Redesigning an antibody against SAV0488

Our target is the UPF0213 protein SAV0488 from Staphylococcus aureus: MDSHFVYIVKCSDGSLYTGYAKDVNARVEKHNRGQGAKYTKVRRPVHLVYQEMYETKSEALKREYEIKTYTRQKKLRLIKER

We start from this antibody Fv, its heavy (H:) and light (L:) chains each numbered sequentially: VH: QVQLQESGPGLVKPSETLSLTCTVSGFSIDFLDRHWVRQAPGKGLEWLGVIRPSGSTVYNTPFTSRLTISVDTSKNQFSLKLSSVTAADTAVYYCARGQNFYLLHWGQGTLVTVSS VL: EIVLTQSPDFQSVTPKEKVTITCRASQSVGSFLHWYQQKPDQSPKLLIKHVSQSVSGIPSRFSGSGSGTDFTLTINSLEAEDAATYYCQQSYNFRWTFGQGTKLEIK

Modelled complex:
Amino acid sequence: MDSHFVYIVKCSDGSLYTGYAKDVNARVEKHNRGQGAKYTKVRRPVHLVYQEMYETKSEALKREYEIKTYTRQKKLRLIKER
Amino acid sequence: QVQLQESGPGLVKPSETLSLTCTVSGFSIDFLDRHWVRQAPGKGLEWLGVIRPSGSTVYNTPFTSRLTISVDTSKNQFSLKLSSVTAADTAVYYCARGQNFYLLHWGQGTLVTVSS
Amino acid sequence: EIVLTQSPDFQSVTPKEKVTITCRASQSVGSFLHWYQQKPDQSPKLLIKHVSQSVSGIPSRFSGSGSGTDFTLTINSLEAEDAATYYCQQSYNFRWTFGQGTKLEIK
Repeated sequence: MDSHFVYIVKCSDGSLYTGYAKDVNARVEKHNRGQGAKYTKVRRPVHLVYQEMYETKSEALKREYEIKTYTRQKKLRLIKER
Repeated sequence: QVQLQESGPGLVKPSETLSLTCTVSGFSIDFLDRHWVRQAPGKGLEWLGVIRPSGSTVYNTPFTSRLTISVDTSKNQFSLKLSSVTAADTAVYYCARGQNFYLLHWGQGTLVTVSS
Repeated sequence: EIVLTQSPDFQSVTPKEKVTITCRASQSVGSFLHWYQQKPDQSPKLLIKHVSQSVSGIPSRFSGSGSGTDFTLTINSLEAEDAATYYCQQSYNFRWTFGQGTKLEIK
């Protein structure tokens, strides 16, 4: 199965980070090893709070971009629906 | 909080198109995966498909040629059209909201009978 | 297609008994296995998400376990209102499937 995920992690300072991955659990582990992104490296530990799955990378990347434009309040509303 | 309600004709003739609308209240549908599920009388649940926030759709394999799921964001509604129906399409139809991987909010369901 | 096979199809049970219902997947579904309850003439209701995670408003007597291909829903001390049909559902891929259902009746 060729699955493409958009996810949100909550960082140690309470901030939210949106990303794309083929394997969300592996990506979150990579963030927590300090090998993920500059933003999350200094805000570890992070934990997964939201994810969506798409058939194509194009769909997932479009959605990631859209979610990155959300305010914090809008992201929290998205997460709470889970 | 989030409420879903199905509406549409309860009786559809064979070979015609079954058309249902789900009205969502309590939250804007532009954030939701929006699903349709059906249940033939006395039978189990059958997932039909989903329309994603991006607008892309995924349909269950038996329905790919007959099913259309669409959205009207201005009315906070999404719809199902199932073409070329037969008696086998008689079922209770549910709209439901998925949070990634499961269905937390379900409509009441509406029976659609396909009578020959 | 991922086929979910539940067992048993039907069970007549006595209140306060422990009840187990199994769901076997035709391939591994990881943690993307969920359980629903449907009472007569009602919509399904989510009971357990992601194998074993609790859902707000669901009595604690409901629990889930398993991994990979083999999953179990447990009702620890059955109540009369638990008479219903129970379904497992996978979301490992984009084409979701439900198990065929397990009907519990109180006797």

Every structure here is predicted, and every verdict on binding is computed from those structures rather than measured.

We begin with H:F27→R + H:V58→R + H:N100→Q. On the target, whose residues carry no prefix, H:F27 touches E81 and H:N100 touches Y50; H:V58 has no steady partner. As for binding, this variant is predicted to hold much like the start, which we keep. The arginines form salt bridges with E81 and E55, and H:Q100 hydrogen-bonds to the M53 backbone. But the pose shifts, and H:R52 and H:P53 lose contacts, perhaps cancelling the gains.

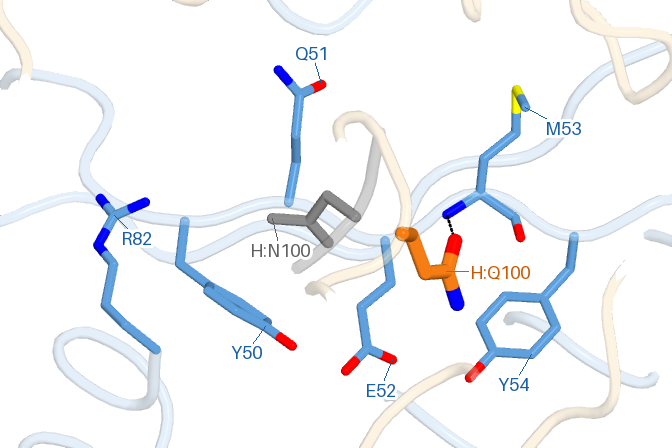
H:N100→Q near Y50, E52 and M53, with the old side chain gray, the new one orange and target residues blue. Dashes in these pictures mark polar contacts in a single prediction; some don't hold up in repeat predictions, and the text doesn't count them.

Next comes H:P53→Y + H:S56→V. The proline rests against R63, and the serine hydrogen-bonds to E59. In terms of predicted binding, this is a large step backward. No reliable pose emerges, so we can only infer why: valine lacks serine's hydroxyl, and removing proline may loosen the loop.

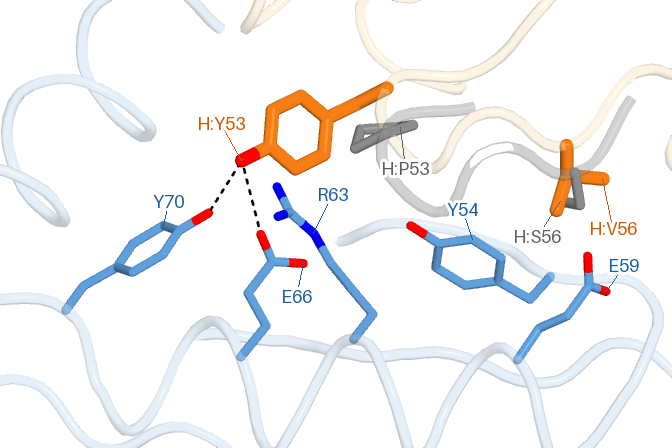
H:P53→Y + H:S56→V near Y54, E59 and R63.

Now take H:R97→N, at an arginine that hydrogen-bonds to the E81 backbone. With it in place, predicted binding is weaker. The pose is uncertain, but asparagine is probably too short to reach that backbone.

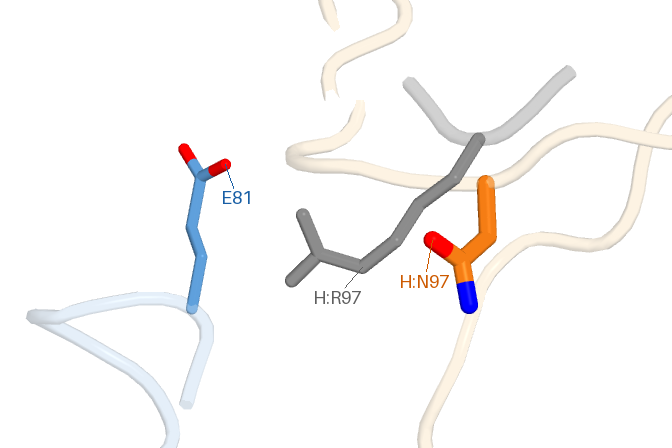
H:R97→N beside E81.

In H:F101→L + L:N93→S, the old phenylalanine lies against Q51 and M53, and the asparagine against M1. This variant is expected to bind about like the start, so we set it aside. Leucine keeps both partners, suggesting that an aromatic ring is optional here, while serine only grazes M1 and M53.

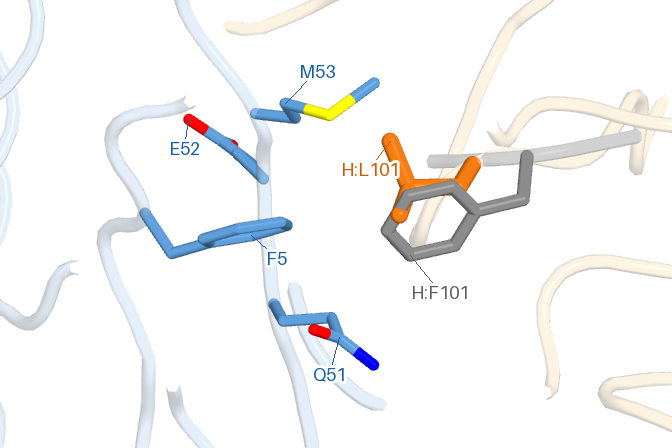
H:F101→L near F5, Q51 and M53.

What about H:L32→H, where the leucine has no lasting target contact? In terms of predicted binding, it is an improvement, and becomes the best design so far. Histidine settles against L78, while H:Q99 gains hydrogen bonds to the I79 and K80 backbone, and H:N100 to Y50. The ring may both add a contact and help position the neighboring loop.

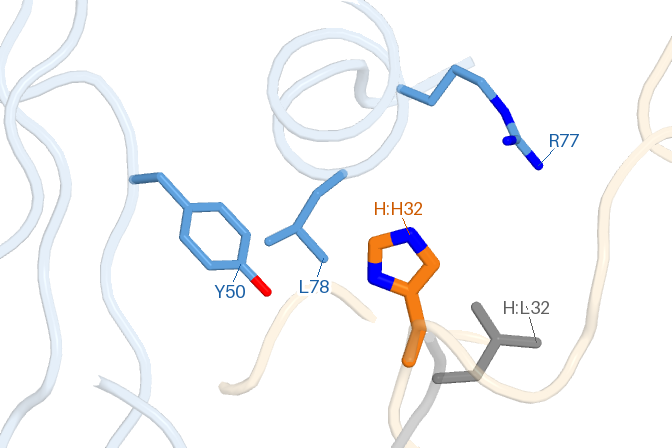
H:L32→H near Y50, R77 and L78.

On that design we try H:F31→L + H:Q99→F + L:V51→A. H:F31 touches K74 and R77, its backbone bonding to R63. H:Q99 touches Y50 and E81 and bonds to the backbone from L78 to K80; L:V51 has no steady contact. With these in place, predicted binding is stronger, and we keep all three. H:L31 adds Y70 and L78, while H:F99 lies across Y50, I79, K80 and E81. Broader packing may outweigh the lost hydrogen bonds, though no single replacement can take the credit.

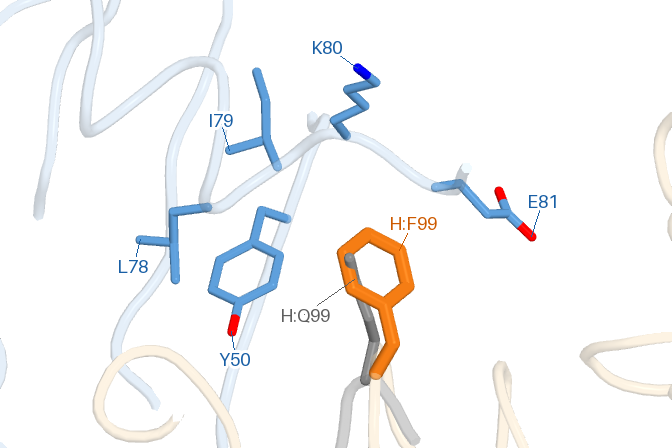
H:Q99→F near Y50 and L78 through E81.

Next is H:F99→M + L:N93→M + L:F94→W. H:F99 covers the patch just described, L:N93 grazes M1 and M53, and L:F94 touches M1 and M53 through E55. This variant is predicted to bind more loosely than the best design so far. H:M99 keeps only E81, L:W94 keeps only E55, and L:M93 remains marginal. Flexible methionine may be a poor substitute for a flat ring, and tryptophan may be too bulky.

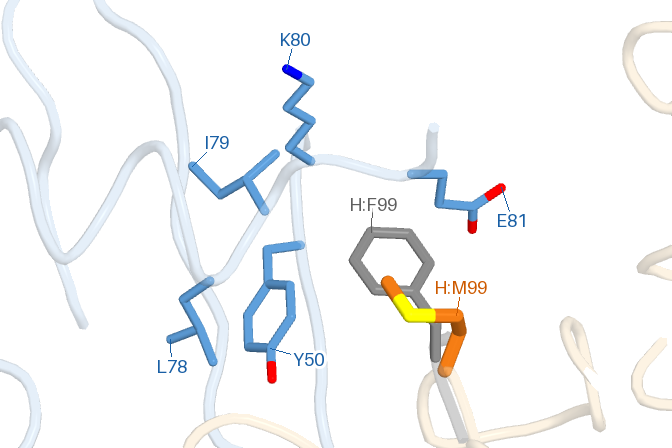
H:F99→M near Y50, I79, K80 and E81.

Consider H:L31→Y + H:F99→Y + H:Y102→N. H:L31 sits against Y70, K74, R77 and L78, H:F99 spans Y50 and I79 through E81, and H:Y102 hydrogen-bonds to E81. In terms of computed binding, this is a big step backward. There is no dependable pose to explain it, although either new tyrosine could crowd a snug site.

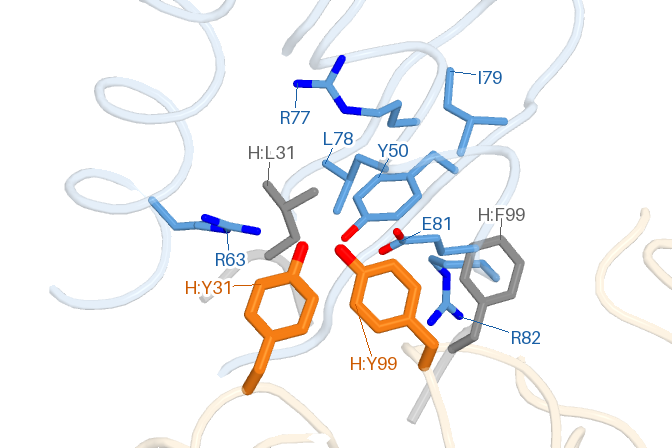
H:L31→Y + H:F99→Y near Y50, R63, R77 and L78.

With L:Y92→N + L:N93→S, we turn to residues that only brush M53 and, for L:N93, M1. With both in place, predicted binding is about the same, and neither is kept. The new residues also just skim M1 and M53, so these side chains probably contribute little.

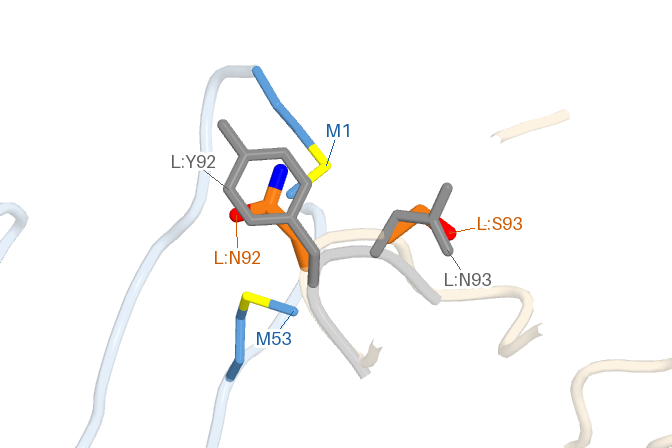
L:Y92→N + L:N93→S near M1 and M53.

Then comes H:Y102→V + L:Y92→V, replacing the tyrosine bonded to E81 and the one brushing M53. This variant is predicted to bind slightly more tightly, and we carry it forward. H:V102 has no steady contact, but the L:V92 backbone bonds to S3, and H:R97 to the E81 backbone. Smaller side chains may let the loops settle a little better.

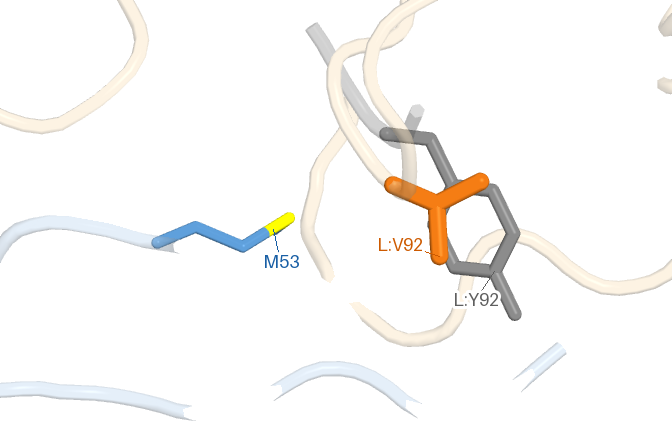
L:Y92→V beside M53.

Now we try H:L31→E + H:N100→V + H:H105→V. H:L31 touches K74, R77 and L78; H:N100 touches Y50 and bonds to the Q51 backbone; H:H105 grazes E81 and R82. In terms of predicted binding, this is a major loss, with no trustworthy pose. Despite the positive charges nearby, H:31 may need nonpolar packing, and valine cannot reproduce asparagine's side-chain hydrogen bonding.

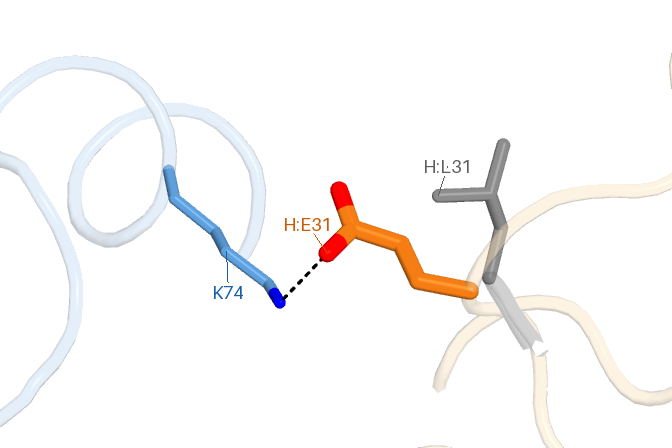
H:L31→E near K74, with the old binder laid onto the new pose.

In L:F32→Y + L:F94→V, the first phenylalanine touches F5 and M53, and the second M53, Y54 and E55. With this pair in place, predicted binding is stronger, so both stay. L:Y32 retains only F5, while L:V94 keeps all its partners. The contacts do not explain the gain.

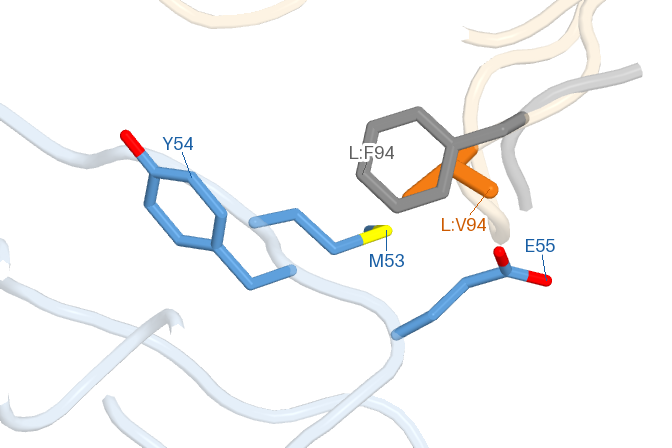
L:F94→V near M53, Y54 and E55.

L:V94→Y then changes only that valine, seated against M53, Y54 and E55. This variant is expected to bind more loosely. Tyrosine touches just M53, and neighboring L:R95 loses its salt bridge to E55. Together with the phenylalanine and tryptophan results, this suggests a site suited to a compact side chain.

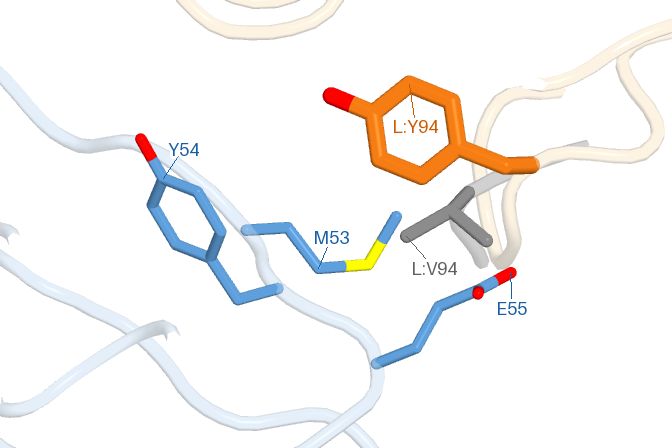
L:V94→Y near M53, Y54 and E55.

Take H:H32→Y + H:N100→Y + H:H105→D. H:H32 touches Y50 and L78 and bonds to the L78 backbone. H:N100 also touches Y50, bonding to the Q51 backbone, and H:H105 skims E81 and R82. In terms of modelled binding, this falls far behind the best design so far. The pose is unreliable, but two larger rings might collide around Y50, and aspartate might repel E81.

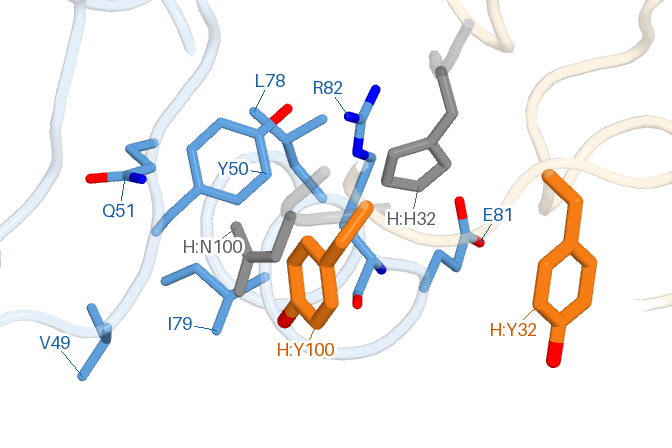
H:H32→Y + H:N100→Y near Y50, Q51 and L78.

We move to H:R52→Y + H:V58→Y + L:N93→S. H:R52 touches Y54 and bonds to the M53 backbone, H:V58 lacks a steady partner, and L:N93 grazes S3 and M53. With these in place, predicted binding is slightly stronger, and we keep them. H:Y52 retains Y54, and L:S93 stays peripheral. H:Y58 lies against Y54, E55 and E59, hydrogen-bonding to E59 and the E55 backbone, while H:D30 gains a salt bridge to K74. The wider contact plausibly helps, though these replacements are not tested separately.

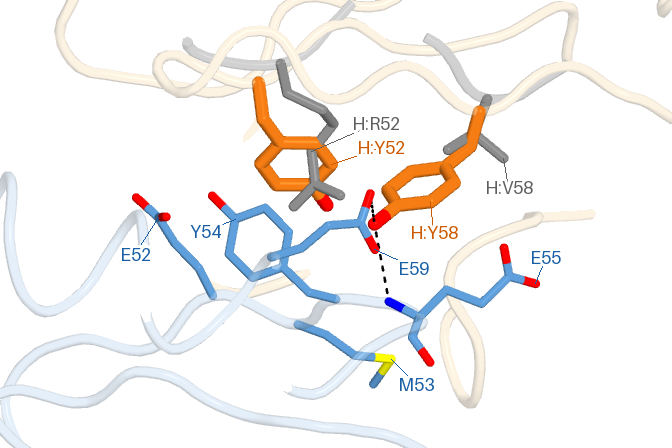
H:R52→Y + H:V58→Y near M53, Y54, E55 and E59.

That variant is the best overall, with a confidently modelled interface and far better predicted binding than the start: VH: QVQLQESGPGLVKPSETLSLTCTVSGFSIDLHDRHWVRQAPGKGLEWLGVIYPSGSTYYNTPFTSRLTISVDTSKNQFSLKLSSVTAADTAVYYCARGFNFVLLHWGQGTLVTVSS VL: EIVLTQSPDFQSVTPKEKVTITCRASQSVGSYLHWYQQKPDQSPKLLIKHASQSVSGIPSRFSGSGSGTDFTLTINSLEAEDAATYYCQQSVSVRWTFGQGTKLEIK

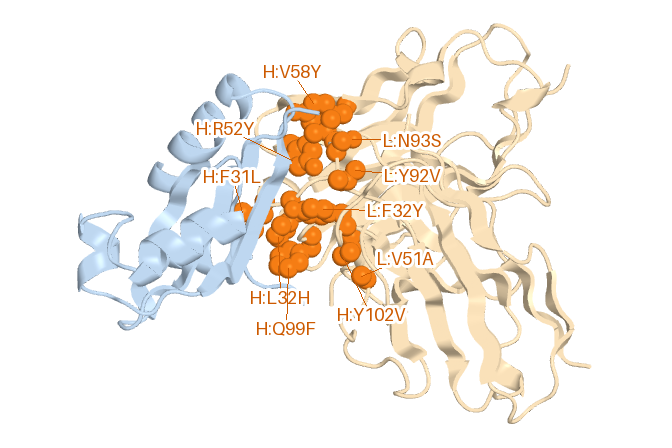
The whole final complex, with the target pale blue, the binder pale orange and side chains that differ from the start as orange spheres.

So what does this target want? Around Y50 and the stretch from K74 to E81, the predictions favor leucine at H:31, histidine at H:32 and phenylalanine at H:99, with H:R97 and H:N100 hydrogen-bonding to the target's backbone. From Q51 to E55, they favor a hydrophobic residue at H:101 and a compact valine at L:94. Near Y54, E59 and R63, they favor keeping H:P53 and H:S56, and lean slightly toward tyrosines at H:52 and H:58. Salt bridges join H:D30 to K74, L:K49 to E81 and L:R95 to E55.

The predictions most directly disfavor asparagine at H:97 and tyrosine at L:94. On the less certain evidence of combined replacements, they also discourage charge at H:31, methionine at H:99, valine at H:56 or H:100, and tyrosine at H:31, H:32, H:53, H:99 or H:100.